The starting design is a 75-residue minibinder whose two helices lie along a long helix of the target, a GRF-type domain-containing protein from Artemisia annua. Every structure and binding outcome here is computed rather than measured.

Target sequence: MANLCWCGQLATCRTSWTMNNPGRRFLGCPNYLDPTTNCNYFMWVDVELPNQWYQRRMYQLHVNLRDAQNELRNAQAELVQVQVSIGLCRFM

Starting binder: MSDNNKEELLGELRKKLNKIEERVQELFKEFLDLMREFSKQPKDPKSAERLERIFKEEFNDIEEDVKEFKEELKS

A model of the two together, with the target as the first chain:
């Protein structure tokens, strides 16, 4: 049996990263970004984490990893800026 | 722009990358500790397996990016 929304389309599986449901998958309406066609179907696939301590630890780890990746991307952008400045000086 | 300014900026980037690398290593330790705690909780083994796969993938991605950036800095 396919997992159908109330609107008849196949539900999409997405992952929540909220503080209360970090890493918890759910099925939702594929039209969730368009409020005129969104049927608001929602169903958890994964059970709840065992307690709030696990929820907070998983959430914080996710946030910290995202922050570290953003710091790396910012450093990479700074390197590109240095390389562009060298190139512009050579042409002028 | 003087050559001294260029070398100072590159030095700062190397230092920043080293700090990011250390932070990633600390976060990986925290990940292993968390997965060990999850393995003691049998009520939701599918969620633990999915979270392990997600974080391992995220760590692999950032470690590869760190290696590439390090090579671009001639480190």

The binder's first helix runs from target I86 back to W53, laying down leucines and phenylalanines and forming a salt bridge between binder K16 and target E78. The second helix returns alongside it, with binder F55 against target W17, M58, L61, H62 and L65, and binder F69 against target L72, A75, Q76 and L79. This design is the current lead to begin with.

## Variant 1: positions 37, 50 and 54

The changes are E to K at position 37, R to H at 50 and I to L at 54. The old residues touch target W53 and Y54, D46, and W17, respectively. For this binder, the trio is predicted to help binding, and it becomes the current lead.

Binder L54 adds target G23, H50 moves to target R25, and K37 keeps its backbone hydrogen bond to target Y54. Binder S47 now hydrogen-bonds to target D46. A closer fit around the binder's turn may explain the gain, though no single change can claim it.

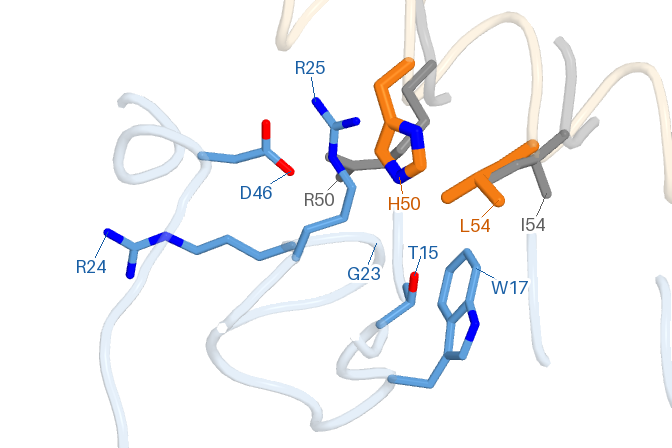
R to H at 50 and I to L at 54 near target W17, G23, R25 and D46, with old side chains gray, new ones orange and target residues blue. Only one of the repeated predictions is pictured each time, with dashes for its possible hydrogen bonds; the text counts only contacts that most of the models share.

## Variant 2: positions 1 and 43

Here M goes to N at position 1 and K to G at 43, loop residues that only graze target S85 and V47. My guess from the prediction is that this pair greatly weakens binding.

The binder sits differently, with N1 free and G43 brushing target Y54. Glycine may loosen the turn, but such light contacts don't explain the loss.

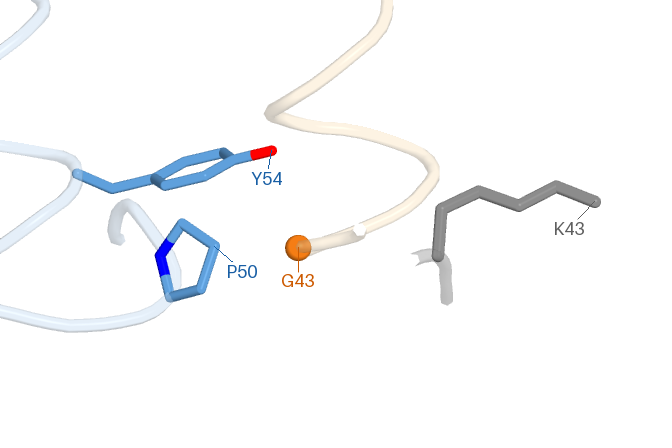
K to G at 43, binders overlaid, with target P50 and Y54.

## Variant 3: positions 9 and 38

L to Y at position 9 replaces a contact with target V82, and F to R at 38 replaces a ring lying against target L49, P50, Y54 and M58. Here is the computed call for the pair: binding is down.

In the altered pose, binder Y9 has no stable partner and R38 just reaches target V47. A charged side chain probably suits that greasy patch poorly.

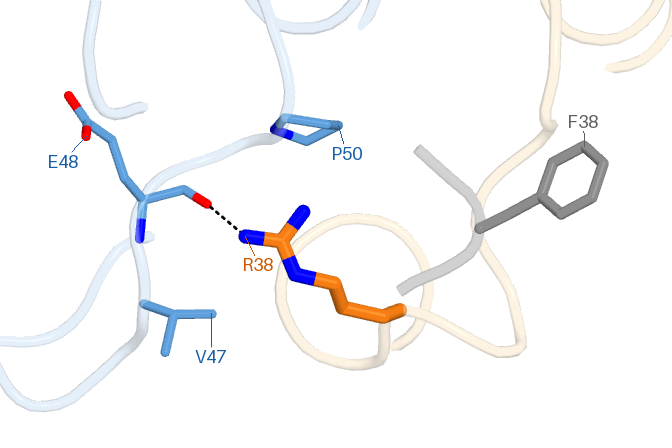
F to R at 38, binders overlaid, with target V47, E48 and P50.

## Variant 4: positions 10, 34 and 47

This variant takes L to K at position 10, L to I at 34 and S to L at 47. Binder L10 skims target L79, L34 covers target W53, Y54, R57 and M58, and S47 hydrogen-bonds to target D46 and the V47 backbone. With these changes, the modelled hold on the target is about unchanged, so the current lead stays.

Binder I34 keeps only target R57 and M58, while K10 leans on target L79 and L47 swaps hydrogen bonds for packing on target D46, V47 and L49. Gains and losses may cancel.

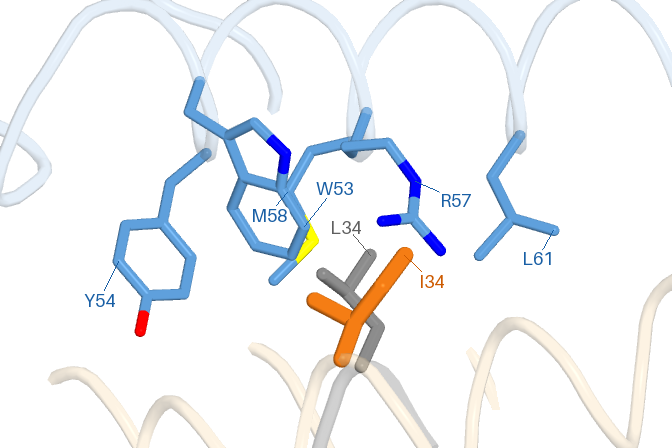
L to I at 34, with target W53, Y54, R57, M58 and L61.

## Variant 5: positions 58, 69 and 72

The changes are E to R at position 58, F to L at 69 and E to D at 72. Binder E58 hydrogen-bonds to target H62, F69 spans target L72 to L79, and E72 rests on target L79. Should these be adopted, the target is expected to be held more weakly.

The pose shifts, binder R58 and D72 lose steady contact, and L69 only brushes target A68. Losing the broad ring or the histidine bond could each be costly.

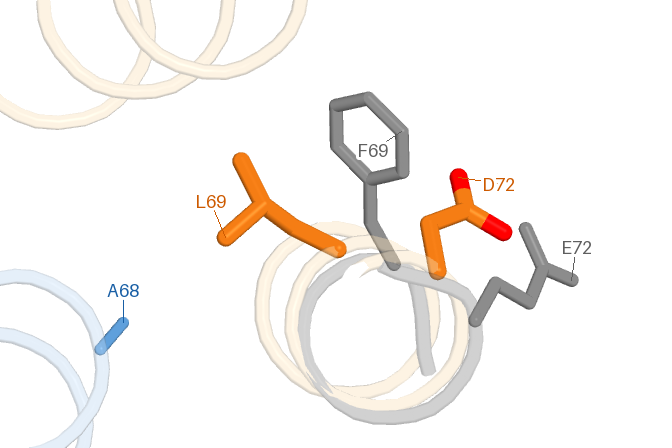
F to L at 69 and E to D at 72, binders overlaid, with target A68.

## Variant 6: positions 1, 6 and 75

M to N at position 1 comes with K to P at 6 and S to N at 75. Binder M1 grazes target S85, K6 lies on target I86, and S75 is free. For this binder, the set is predicted to hinder binding severely.

The binder repositions, P6 hardly reaches target I86, and neither asparagine finds a partner. Proline may disturb the first helix, although the position 1 change also appears in variant 2.

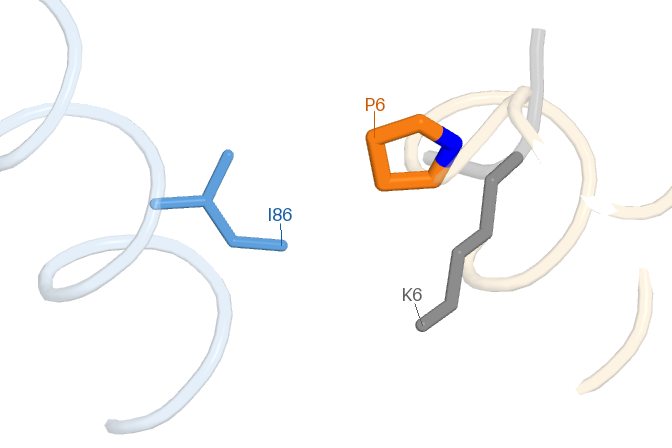
K to P at 6, binders overlaid, with target I86.

## Variant 7: positions 50 and 72

H goes to N at position 50 and E to D at 72, where the old residues rest on target R25 and L79, respectively. Going by the model, my guess is that this strengthens binding, and it becomes the current lead.

Both contacts survive, and binder D72 adds a hydrogen bond to target Q76 and another from its backbone to target Q83. These may help secure the helix end, though N50 could contribute too. The aspartate alone probably doesn't explain variant 5.

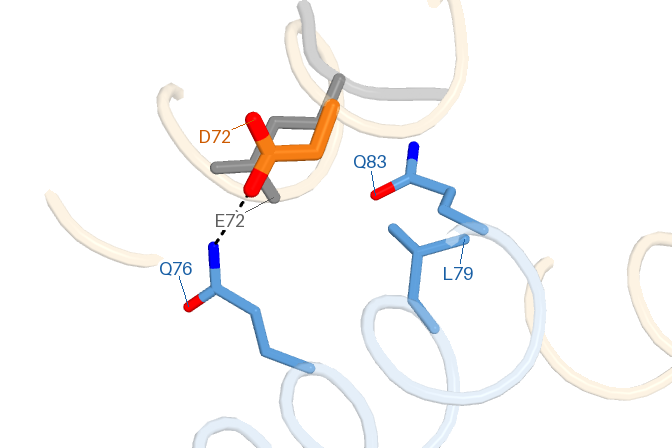
E to D at 72, with target Q76, L79 and Q83.

## Variant 8: positions 9, 30 and 68

Here we have L to F at position 9, E to W at 30 and E to L at 68. Binder L9 sits on target V82, while the glutamates lightly touch target R57 and Q76. The computed call for this set is that binding is sharply down.

The pose changes and none of the new residues holds a contact. Extra hydrophobic bulk at the interface edge may favor another arrangement.

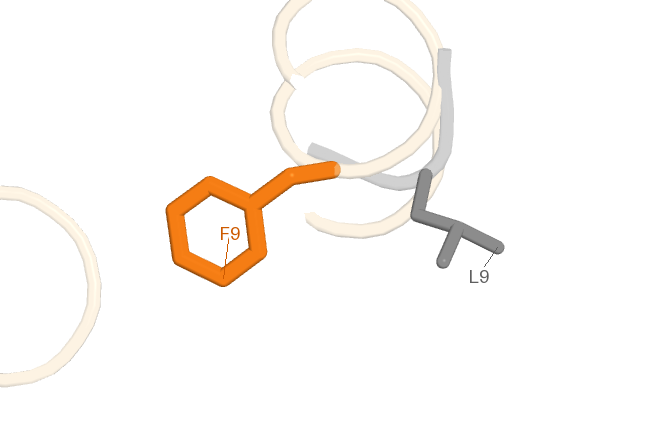
L to F at 9, binders overlaid, with no target residue in drawing range.

## Variant 9: positions 9 and 72

L to M at position 9 alters the contact with target V82, and D to S at 72 alters the one with target Q76, L79 and Q83. With this pair, the predicted hold is essentially unchanged, and neither is kept.

Both new residues reproduce the old contacts. Flexible methionine apparently fits where the rings do not, and serine can hydrogen-bond to target Q76 without a charge.

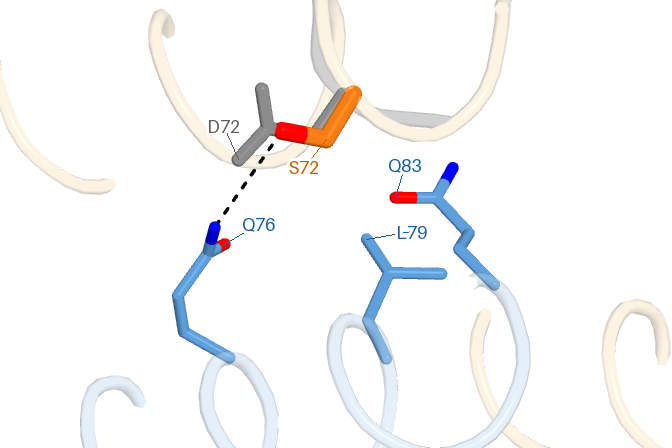
D to S at 72, with target Q76, L79 and Q83.

## Variant 10: positions 34 and 58

The changes are L to T at position 34, which covers target W53, Y54, R57 and M58, and E to Q at 58, which meets target H62 and L65. Should they be adopted, the model has the target held far more weakly.

Both positions disengage in a different pose. Threonine is probably too small and polar for that patch, and glutamine may partner the histidine less well.

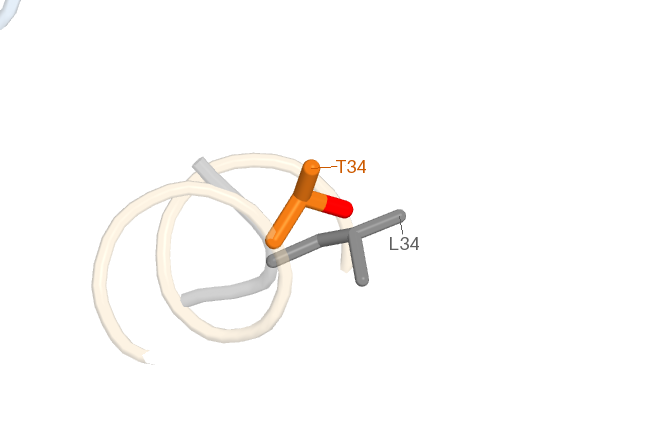
L to T at 34, binders overlaid, with no target residue in drawing range.

## Variant 11: positions 6, 13 and 55

This one takes K to F at position 6, L to F at 13 and F to W at 55. Binder K6 touches target I86, L13 touches target A75, E78 and L79, and F55 nestles between target W17 and the long helix. For this binder, the three are expected to hinder binding.

The pose moves: binder F6 keeps target I86, F13 only skims target L79, and W55 meets target R57 and L61. The sites at 13 and 55 may lack room for larger side chains.

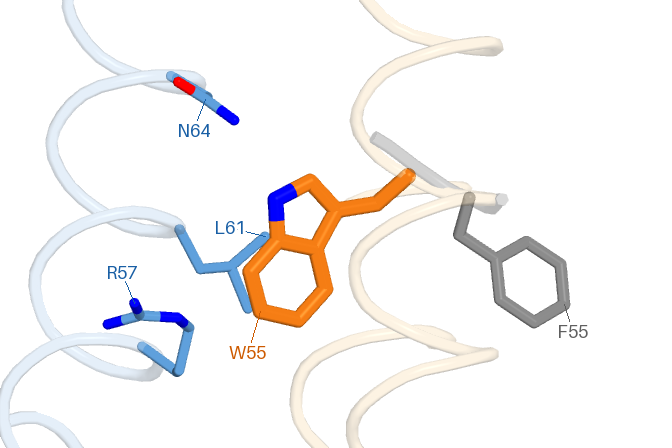
F to W at 55, binders overlaid, with target R57, L61 and N64.

## Variant 12: positions 1, 10 and 58

M goes to L at position 1, L to F at 10 and E to Y at 58. The first two lightly touch the region around target V82, and binder E58 bonds to target H62. My guess, from the computation, is that this weakens binding greatly.

In a new pose, binder F10 reaches target L79, Q83 and L88, but L1 and Y58 have no steady partner. Losing the glutamate is again a suspect, though never tested alone.

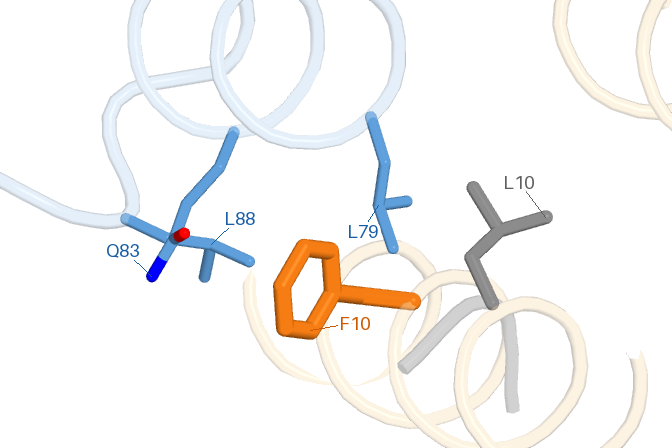
L to F at 10, binders overlaid, with target L79, Q83 and L88.

## Variant 13: positions 23 and 68

R to A at position 23 replaces a salt bridge partner of target E71, and E to K at 68 reverses a charge beside target Q76. Here is the predicted call: binding is roughly flat, and the current lead stands.

Binder A23 loses contact and K68 still grazes target Q76. The bridge likely adds little, as is common for solvent-exposed ion pairs.

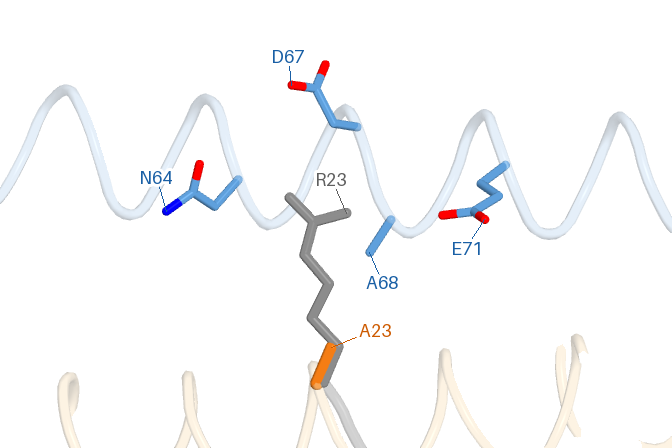
R to A at 23, with target N64, D67, A68 and E71.

## Variant 14: positions 31, 69 and 72

The changes are F to L at position 31, F to Y at 69 and D to E at 72. Binder F31 touches target L61, F69 spans target L72 to L79, and D72 meets target Q76, L79 and Q83. With these, the modelled hold loosens.

Binder L31 and Y69 keep their partners, but E72 drops the bond to target Q76, and binder L34 and F38 lose target Y54 and M58, respectively. Several small losses may add up.

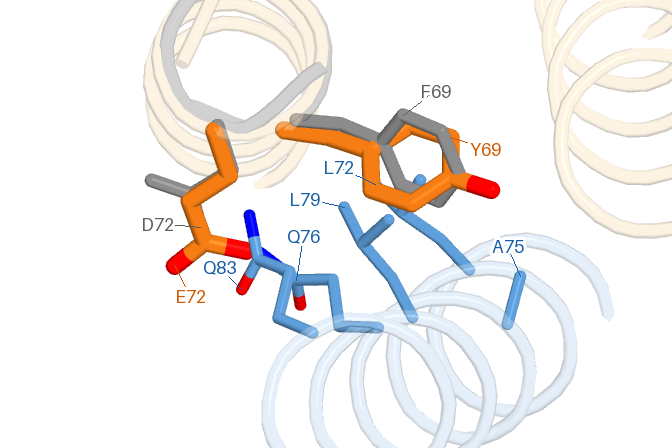
F to Y at 69 and D to E at 72, with target L72, A75, Q76, L79 and Q83.

## Variant 15: positions 9, 10 and 38

Here L goes to I at position 9, L to M at 10 and F to Y at 38. Binder L9 sits on target V82, L10 skims target L79 and V82, and F38 covers target L49, P50, Y54 and M58. Should these be adopted, the target is predicted to be held more tightly, and they form the current lead.

Binder Y38 keeps the ring's contacts, M10 settles on target L79, and I9 touches target V82 only lightly. Binder D44 also stops crowding the like-charged target D46. Firmer packing and less repulsion may both contribute.

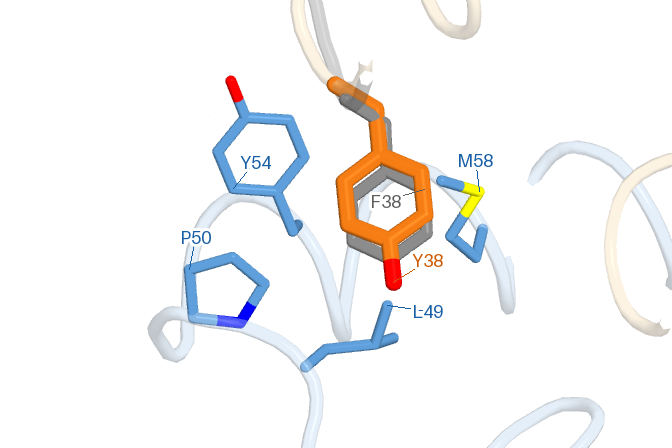
F to Y at 38, with target L49, P50, Y54 and M58.

## Variant 16: positions 68 and 72

E goes to K at position 68 and D to H at 72. Both old residues touch target Q76, the aspartate through a hydrogen bond. For this binder, the pair is computed to be about binding-neutral, so it is not kept.

Binder K68 just reaches target Q76. Binder H72 trades that hydrogen bond for packing on target L79 and keeps the backbone bond to target Q83, suggesting the Q76 bond is replaceable.

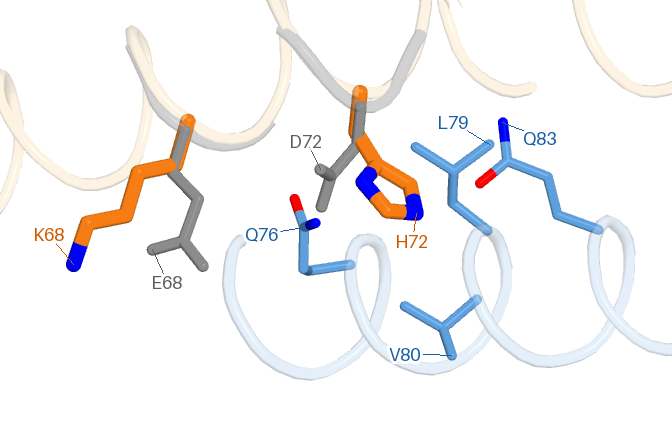
D to H at 72 and E to K at 68, with target Q76, L79, V80 and Q83.

## Variant 17: positions 20 and 30

I to A at position 20 trims a residue lying on target E71 and L72, and E to F at 30 replaces one that brushes target R57. My guess, following the prediction, is that binding weakens drastically.

No reliable pose emerges, so the contacts can't explain it. Alanine may leave a gap mid-interface, or the ring at 30 may interfere.

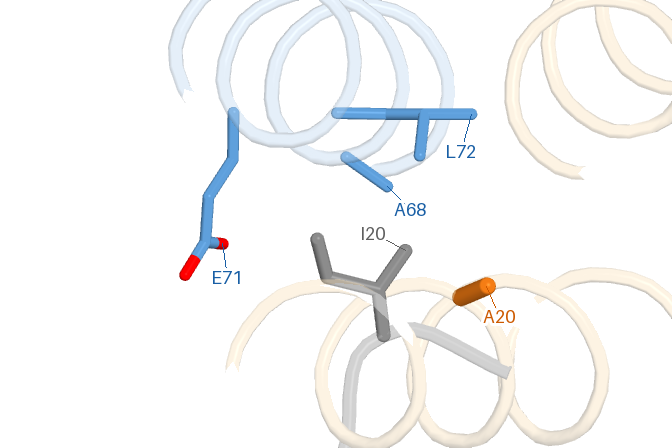
I to A at 20, overlaid on the earlier pose, with target A68, E71 and L72.

## Variant 18: positions 30, 34 and 62

The changes are E to P at position 30, L to Y at 34 and I to V at 62. Binder E30 grazes target R57, L34 covers the patch from target W53 to M58, and I62 touches target L65 and Q69. The modelled call is that binding is far down.

The binder reseats, with P30 and Y34 disengaged and V62 on target L61. A mid-helix proline probably kinks the helix, and tyrosine may be too bulky.

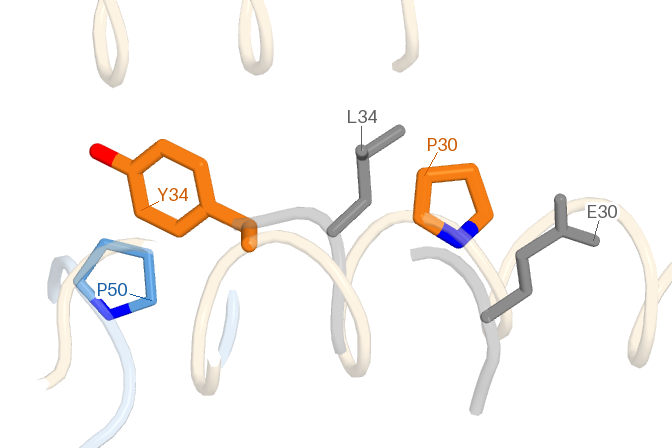
L to Y at 34 and E to P at 30, binders overlaid, with target P50.

## What the target wants

The best design is variant 15, predicted to bind far better than the start, with a confidently modelled interface. It carries I9, M10, K37, Y38, N50, L54 and D72 as its changes.

Final binder: MSDNNKEEIMGELRKKLNKIEERVQELFKEFLDLMRKYSKQPKDPKSAENLERLFKEEFNDIEEDVKEFKEDLKS

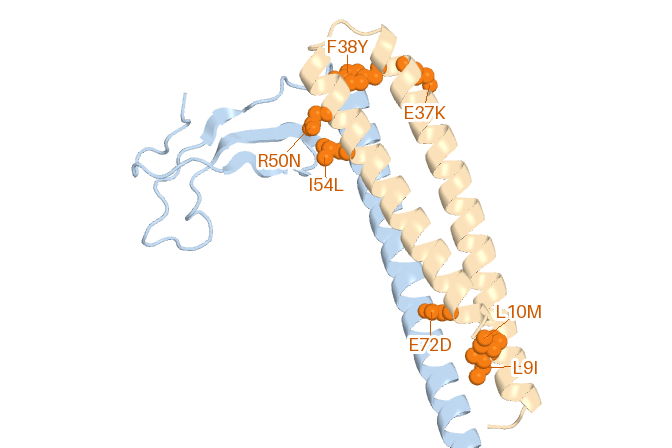
The whole final complex, with the target pale blue, the binder pale orange and side chains that differ from the start as orange spheres.

The predictions favor a continuous hydrophobic stripe along the target's long helix, though grouped changes leave each position's share uncertain. On the binder, that means aliphatic residues at 13, 20, 27, 34 and 62, and phenylalanine at 31, 55 and 69. Position 38 suits an aromatic ring against target L49, P50, Y54 and M58, while 9 suits leucine, isoleucine or methionine.

Among polar binder residues, they favor keeping E58 beside target H62 and a residue such as aspartate, serine or histidine at 72, near target Q76 and Q83. The charges at binder 23 and 68 appear flexible.

The changes to avoid, going by the predictions, are helix prolines, rings at 9 or 30, oversized residues at 13, 34 or 55, and shrinking the hydrophobic stripe or putting polar groups at its center.